# Side-chain swaps in a minibinder against a CdiI immunity protein

The starting design is a helical minibinder of 73 residues that rests two of its helices against a CdiI immunity protein domain-containing protein from Acidobacteriota. All structures and binding effects described here are computed, and none has been measured.

Target sequence: MLKRRAAVKKRYGRFFDQVSEILFRNDPIGINFEDNTDEYEPEVETILPRLSECNSHEDVLLVVHEEFRKWFNGDAGPRTNYTRISQEIWDAWQRSELKSKTWQ

Starting binder sequence: SKKELRERVEALVDEVMDAFGLDGLTIDEDRAYRKLKKRAVKNAEAGKSDEEILAILSPLLAELIEEAKAAQQ

The predicted pose of the binder on its target:
């Protein structure tokens, strides 16, 4: 596991695993082979630090799609493939105690 | 099955990465691996043969290597 990914996992706790599960279950790239549950952790690592600046589901949608395009370019597909993913992440973020913390 | 698809796809991508002397340890190599997996799955589901898929993956990997080199300049 990369040192940066370990740091993000430590900072976000179980929320990291929640988002990882959301991405893996929805499988926007189509490379979920059932046993590779860590496949989308690279995207989780870069999405989570950007959530504190999001003020709506639409903001999350743009962030998520942008991070996927950094990995897959055109193979990430259209933004509309990420609508459910962004809604689930936004809902989880709003329920998390992390949103209520000031960044320090 | 998903297991058979994974085994086939990973074997094909591994073969292409090995031919270029890459083992996926850098961030750029991991990105290439994941893109190759995506393309291999797409073409396997379209019914293409292993030979046809390898022919698609090799020039894609060459392109990704050139893109990574350009980004470092």
């Amino acid at each position: 596991m990369l040192k940066r990914r370990a740091a993000v996992k430590k900072r976000y706790g179980r929320f990291f695993d929640q988002v990882s599960e959301i991405l893996f279950r929805n499988d926007p790239i189509g490379i979920n082979f059932e046993d590779n549950t860590d496949e989308y952790e690279p995207e989780v690592e870069t999405i989570l630090p950007r959530l504190s600046e999001c003020n709506s589901h639409e903001d999350v949608l743009l962030v998520v799609h942008e991070e996927f395009r950094k990995w897959f370019n055109g193979d990430a597909g259209p933004r509309t493939n990420y609508t459910r993913i962004s809604q689930e992440i936004w809902d989880a973020w709003q329920r998390s105690e992390l949103k209520s913390k000031t960044w320090q | 099955s998903k297991k058979e698809l994974r085994e086939r796809v990973e074997a094909l991508v591994d073969e292409v990465m090995d031919a270029f002397g890459l083992d996926g340890l850098t961030i750029d190599e991991d990105r290439a691996y994941r893109k190759l997996k995506k393309r291999a799955v797409k073409n396997a589901e379209a019914g293409k043969s292993d030979e046809e898929i390898l022919a698609i993956l090799s020039p894609l990997l060459a392109e990704l290597i050139e893109e990574a080199k350009a980004a470092q300049q």

The binder's first helix meets a target loop. Leu5, Arg6 and Val9, joined by Val41 from the second helix, surround target Phe33. Lys2 touches target Glu34, and Arg6 forms a salt bridge with target Asp35.

The second helix faces acidic and aromatic residues. Arg34 pairs with target Glu39 and Glu43, hydrogen-bonds to the Glu39 backbone, and lies against target Trp71 and Phe72. Ile27 and Arg31 also touch that tryptophan. Lys37 pairs with target Glu39, Lys35 and Arg39 pair with target Asp75, and Lys38 rests on target Ile29 and Asp75.

Each variant is built on and compared with the baseline, the best design so far. All swaps are in the binder.

## Swapping in Leu6 and Trp34

With leucine in place of Arg6 and tryptophan in place of Arg34, the design is predicted to bind far more weakly. No reliable binding arrangement emerges, so the new contacts are unknown. Neither neutral replacement can keep the salt bridges to target Asp35, Glu39 and Glu43, a likely cost that cannot be divided between the swaps.

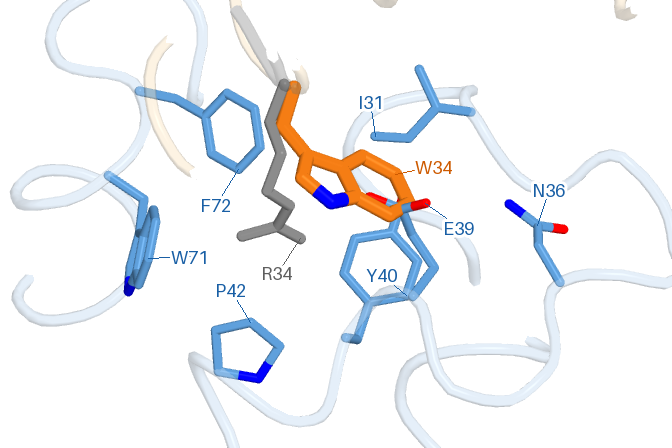
Tryptophan (orange) in place of Arg34 (gray), overlaid on the earlier pose, with target residues including Glu39, Trp71 and Phe72 in blue. Dashes in these pictures mark polar contacts in a single prediction; the text counts only contacts that most of the models share.

## Swapping in Met31 and Lys34

Methionine in place of Arg31, with lysine in place of Arg34, has a large negative predicted effect. The binder's placement becomes uncertain. Methionine cannot reproduce arginine's hydrogen bond to the backbone of target Lys70, while lysine keeps the charge but has less reach. Either change could contribute.

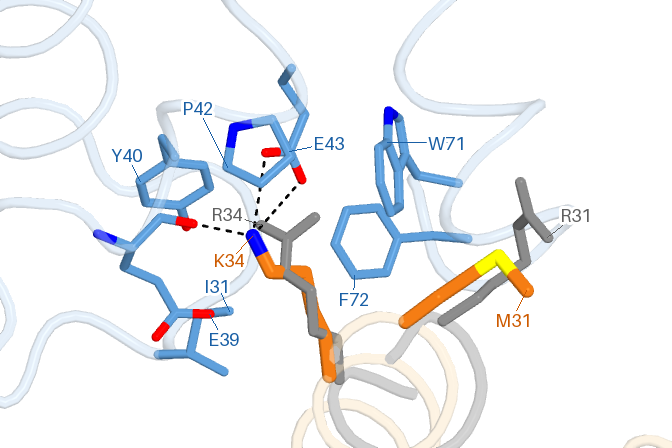
Lysine in place of Arg34 and methionine in place of Arg31, with target Glu39, Glu43 and Trp71.

## Swapping in Val31 and Lys34

Valine in place of Arg31, again with lysine in place of Arg34, is predicted to impair binding severely. There is no dependable model of the complex. Short, branched valine is a modest helix former and would probably cover less of target Trp71, but its effect is not separated from the lysine's.

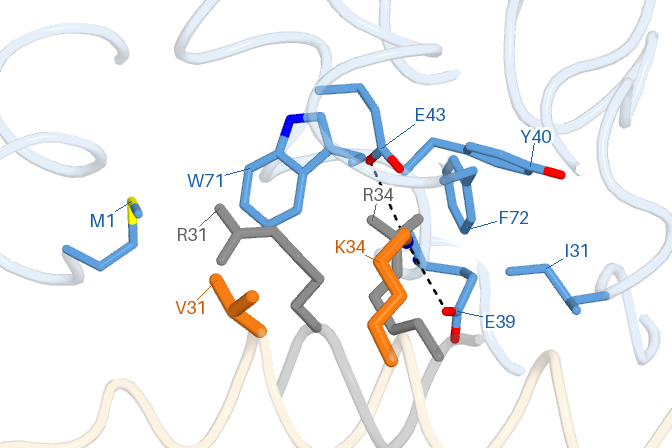
Lysine in place of Arg34 and valine in place of Arg31, with target Glu39, Glu43 and Trp71.

## Swapping in Leu41

Leucine in place of Val41 has a negative predicted effect. Valine touches target Phe33, whereas leucine meets target Ile31. Arg31 and Lys35 gain hydrogen bonds to target Asn73, and Lys37 reaches target Phe33, but Lys35 loses its salt bridge to target Asp75. The longer side chain appears to disturb the fit along the second helix, and valine stays.

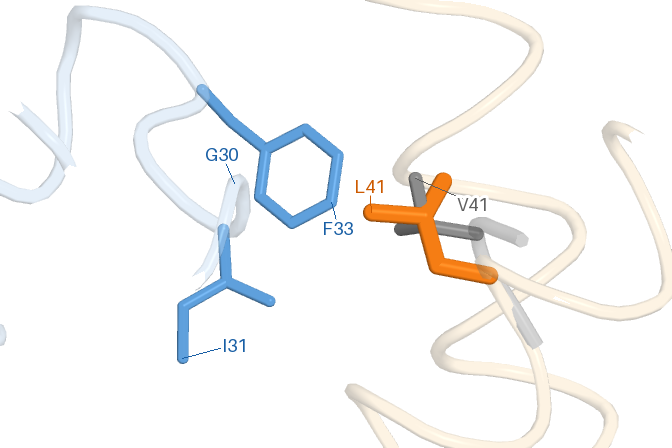
Leucine in place of Val41, with target Gly30, Ile31 and Phe33.

## Swapping in Leu27

Leucine in place of Ile27 is predicted to improve binding, and this variant becomes the baseline. Isoleucine touches target Trp71, yet leucine makes no consistent target contact, so direct packing does not explain the gain. Nearby, Arg31 adds hydrogen bonds to target Asn73 and the backbone of target Trp71. Leucine generally suits a helix better than isoleucine and may help position this neighbor.

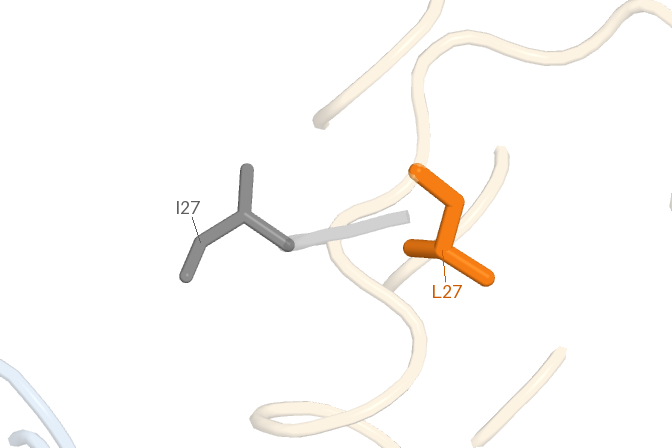
Leucine in place of Ile27, with the old binder overlaid on the new pose and no target residue near enough to draw.

## Swapping in Met31 and Arg38

The predicted effect of methionine in place of Arg31 and arginine in place of Lys38 is strongly negative. The binder finds no well-defined position. Methionine forfeits the hydrogen bonds to target Lys70, Trp71 and Asn73, and arginine's broader tip may fit poorly beside target Ile29 and Asp75.

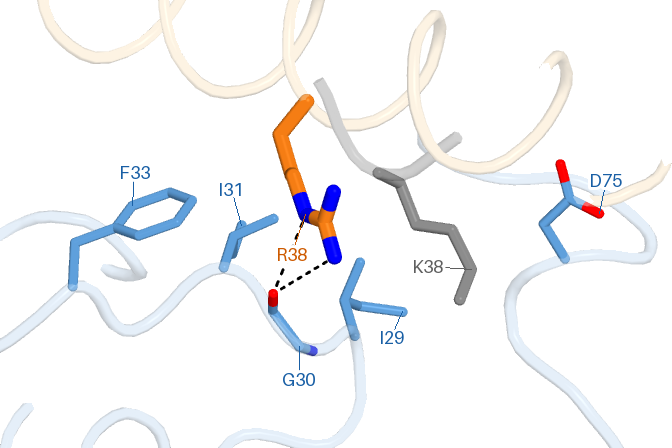
Arginine in place of Lys38, with target Ile29, Phe33 and Asp75.

## Swapping in Glu30 and Lys34

A variant with glutamate in place of Asp30 and lysine in place of Arg34 is predicted to bind much more weakly. Lys34 retains the arginine's contacts. Glu30 still touches target Trp71 and adds salt bridges to target Arg4 and Arg5, although it approaches negatively charged target Glu45.

The binder also shifts: Lys2 and Leu5 leave target Phe33, while Glu7 and Glu10 approach target Asp35 and Glu39. Poorer seating of the first helix may outweigh the new salt bridges.

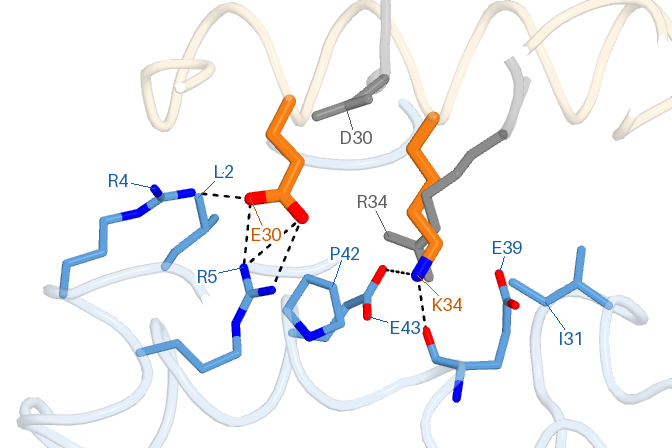
Lysine in place of Arg34 and glutamate in place of Asp30, with target Arg4, Arg5, Glu39 and Glu43.

## Swapping in Tyr31 and Phe34

Tyrosine in place of Arg31 and phenylalanine in place of Arg34 are together predicted to impair binding greatly. Rings might seem good partners for target Trp71 and Phe72, but no credible complex results. The arginines supply charge and hydrogen bonds as well as packing, a combination these rings probably cannot match.

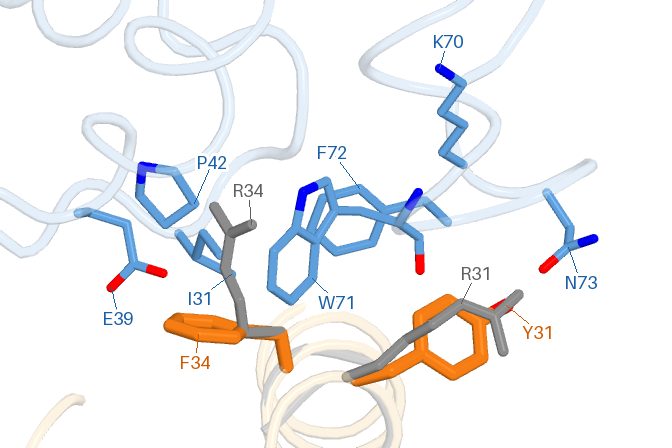
Phenylalanine in place of Arg34 and tyrosine in place of Arg31, overlaid on the earlier pose, with target Glu39, Trp71 and Phe72.

## Swapping in Ile31 and Leu34

With isoleucine in place of Arg31 and leucine in place of Arg34, the predicted effect is large and negative. The new contacts cannot be assigned reliably. Both side chains are pure hydrocarbon, which would leave target Glu39 and Glu43 without a shared positive partner and remove the hydrogen bonds around target Trp71.

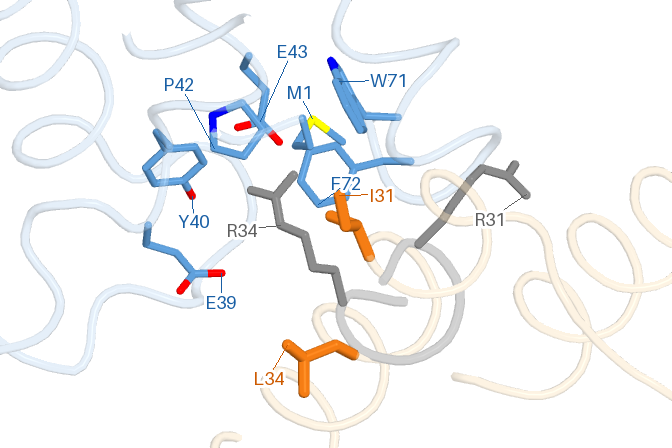
Leucine in place of Arg34 and isoleucine in place of Arg31, with target Glu39, Glu43 and Trp71.

## Swapping in Phe34 and Trp38

Phenylalanine in place of Arg34, combined with tryptophan in place of Lys38, gives a variant predicted to bind far more weakly. How it would sit is unresolved. Bulky neutral rings replace positive charges facing target Glu39, Glu43 and Asp75, so both lost attraction and crowding are plausible causes.

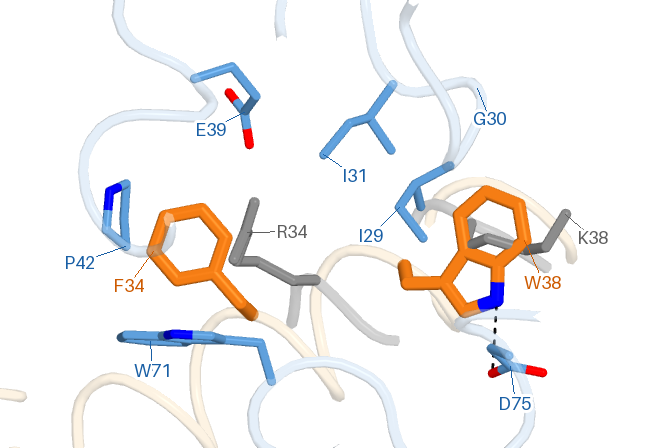
Phenylalanine in place of Arg34 and tryptophan in place of Lys38, with target Ile29, Glu39, Trp71 and Asp75.

## Swapping in His34

Histidine in place of Arg34 is predicted to impair binding sharply. It still hydrogen-bonds to target Glu39 and Glu43 and touches target Phe72, but the salt bridges and the contact with target Trp71 disappear. Asp30 gains a salt bridge to target Arg5 without making up the loss. Histidine is shorter and mostly uncharged at neutral pH, so this single swap suggests that position 34 needs charge and reach beyond hydrogen bonding alone.

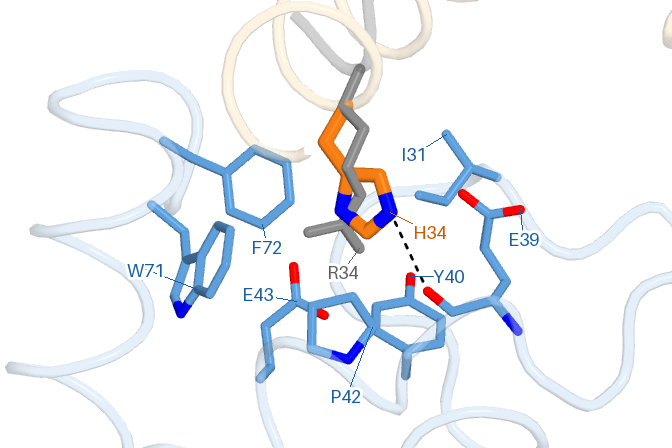
Histidine in place of Arg34, with target Glu39, Glu43, Trp71 and Phe72.

## Swapping in Glu30 and Lys39

Glutamate in place of Asp30, with lysine in place of Arg39, has a strongly negative predicted effect. Both charges are conserved, yet the modelled complex is unreliable. In the baseline, Asp30 touches target Trp71 and Arg39 pairs with target Asp75. Side-chain length may matter at either site, but no new contacts are available to explain the loss.

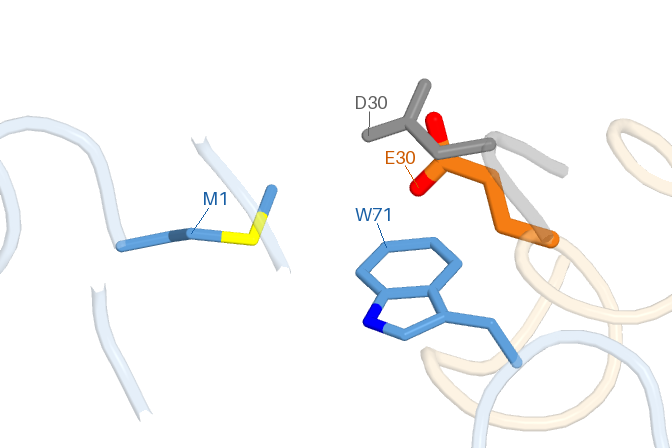
Glutamate in place of Asp30, overlaid on the earlier pose, with target Met1 and Trp71.

## Swapping in Glu2 and Thr6

With glutamate in place of Lys2 and threonine in place of Arg6, the binder is predicted to bind much more weakly. Its position is left in doubt. Both original residues touch target Phe33 from the first helix. Glutamate could repel target Glu34, and threonine cannot form the salt bridge to target Asp35, so the pair probably suits this acidic loop poorly.

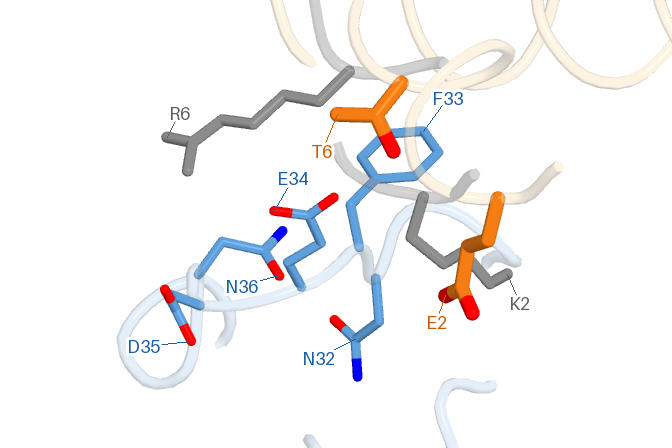
Threonine in place of Arg6 and glutamate in place of Lys2, with target Phe33, Glu34 and Asp35.

## Swapping in His31 and Tyr35

Histidine in place of Arg31 and tyrosine in place of Lys35 are jointly predicted to impair binding. His31 keeps the packing and backbone hydrogen bond with target Trp71 but loses the bonds to target Lys70 and Asn73. Tyr35 stays against target Phe72, trading a hydrogen bond to that backbone for one to target Asp75. The thinner set of polar contacts may account for the decline.

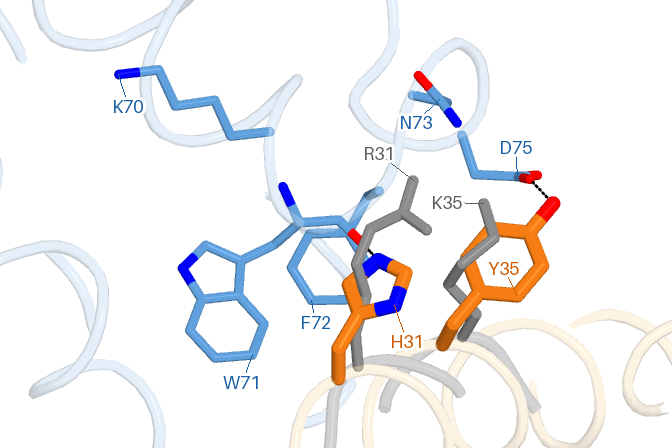
Tyrosine in place of Lys35 and histidine in place of Arg31, with target Trp71, Phe72 and Asp75.

## Swapping in Gly31

Glycine in place of Arg31 has a large negative predicted effect. Glycine only grazes target Trp71 and keeps none of arginine's hydrogen bonds to the target, while Lys35 moves from target Phe72 to the Trp71 backbone. Removing the side chain probably costs contact directly, and glycine's flexibility may also loosen the helix.

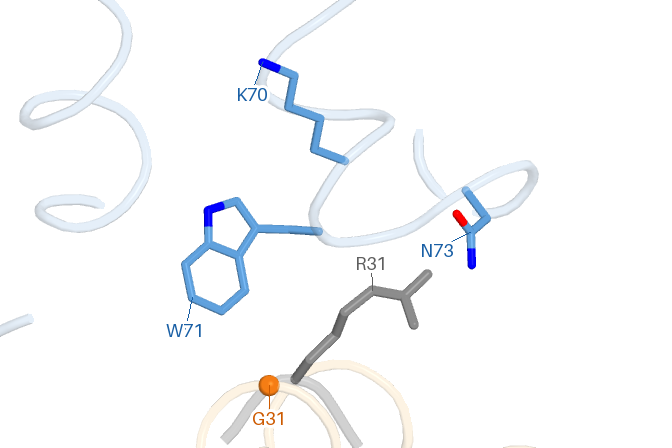
Glycine in place of Arg31, with target Lys70, Trp71 and Asn73.

## Swapping in Pro5 and Ile34

Proline in place of Leu5, together with isoleucine in place of Arg34, is predicted to impair binding severely. No trustworthy arrangement is found. Proline may distort the first helix where leucine meets target Phe33, and isoleucine offers no charge to target Glu39 and Glu43.

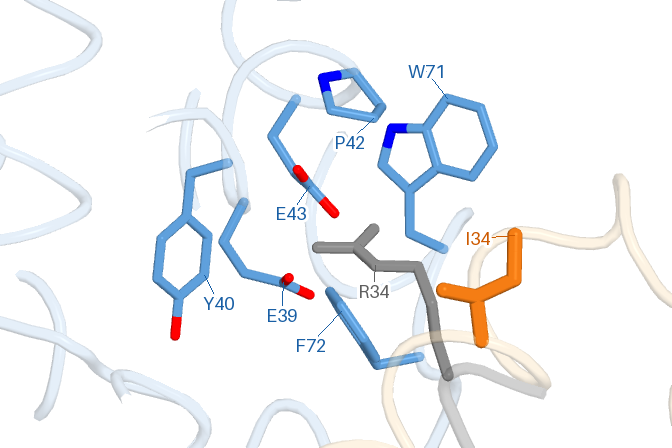
Isoleucine in place of Arg34, with target Glu39, Glu43, Trp71 and Phe72.

## Swapping in Asp25 and Lys34

With aspartate in place of Leu25 and lysine in place of Arg34, the design is predicted to bind more tightly. Both swaps join Leu27 in the baseline. Leu25, in the binder's loop, has no lasting target contact, whereas Asp25 makes a backbone hydrogen bond to target Arg4. An acidic residue may suit this basic neighborhood. Lys34 preserves the bonds to target Glu39 and Glu43 and the packing against target Trp71 and Phe72.

Elsewhere, Lys2 gains a salt bridge to target Glu34 and Arg6 reaches target Asn36, although Glu10 approaches target Glu39 and Arg31 gives up its earlier hydrogen bonds. Lysine is thus tolerated at position 34, which suggests that its earlier losses depend on the accompanying swaps. Neither swap here is tested alone, so the gain belongs to the pair.

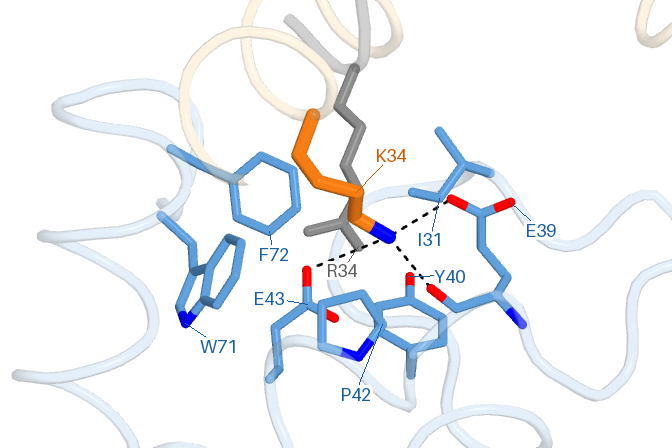
Lysine in place of Arg34, with target Glu39, Glu43, Trp71 and Phe72.

## Swapping in His26 and Arg38

The predicted effect of histidine in place of Thr26 and arginine in place of Lys38 is strongly negative. His26 loses threonine's faint contact with target Arg4, while Arg38 keeps lysine's contacts with target Ile29, Phe72 and Asp75. Leu27, which in this baseline lies against target Arg4 and Trp71, loses both. A disturbed binder loop is one possibility, though these changes do not clearly explain so large a drop.

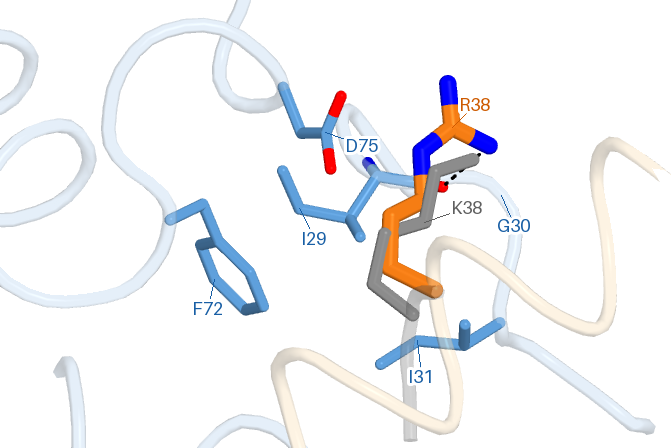
Arginine in place of Lys38, with target Ile29, Phe72 and Asp75.

## Swapping in Met31

Methionine in place of Arg31, on its own, is predicted to impair binding greatly. In this baseline, arginine forms a salt bridge with target Glu67 and lies against target Trp71 and Lys70, despite the latter's like charge. Methionine keeps only the tryptophan contact, and Lys2 and Arg6 lose their recent gains. A long nonpolar chain appears insufficient without arginine's charged, hydrogen-bonding tip.

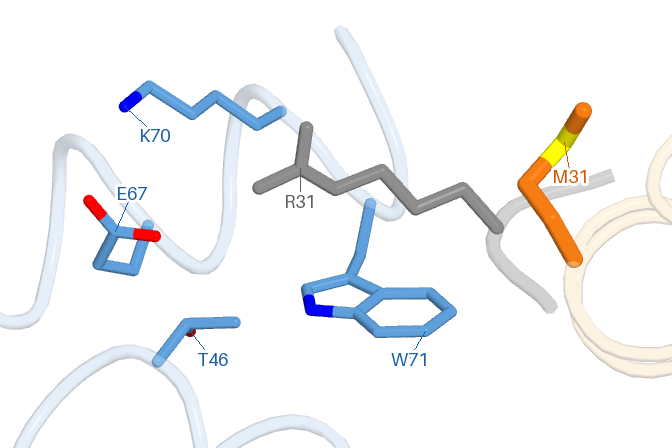
Methionine in place of Arg31, with target Glu67, Lys70 and Trp71.

## The resulting design and what the target favors

The best design has aspartate in place of Leu25, leucine in place of Ile27 and lysine in place of Arg34. It is predicted to bind far more tightly than the starting design, with a confidently modelled interface.

Final binder sequence: SKKELRERVEALVDEVMDAFGLDGDTLDEDRAYKKLKKRAVKNAEAGKSDEEILAILSPLLAELIEEAKAAQQ

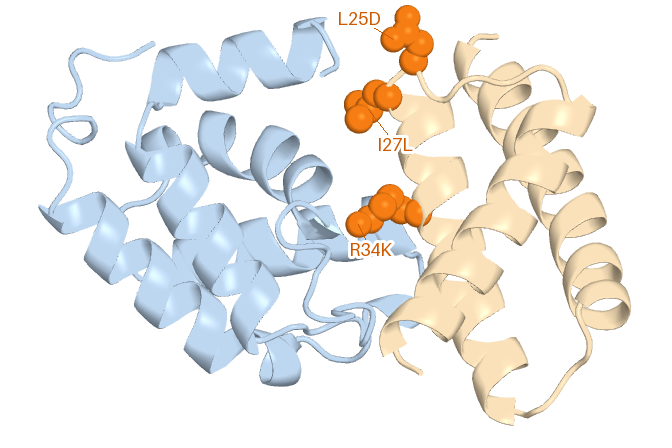
The final complex, with the target in pale blue, the binder in pale orange and the swapped side chains as orange spheres.

The predictions favor long, positively charged side chains along the second helix, able to lie against aromatic rings while reaching acidic groups. Position 34 calls for arginine or, in a suitable setting, lysine to pair with target Glu39 and Glu43. Position 31 favors arginine against target Trp71. Lys35, Lys37, Lys38 and Arg39 complete this face, although none is tested alone.

Around target Phe33 and its acidic neighbors, the predictions favor keeping basic Lys2 and Arg6, nonpolar Leu5 and compact Val41. Near target Arg4, they favor leucine at position 27 and, paired with Lys34, aspartate at position 25.

The changes to avoid, on this computed evidence, are neutral residues at positions 31 and 34, glycine or proline in the contacting helices, and extra bulk at position 41. Even conserving charge is no guarantee: every variant carrying Glu30, Arg38 or Lys39, each alongside another swap, is predicted to bind far more weakly.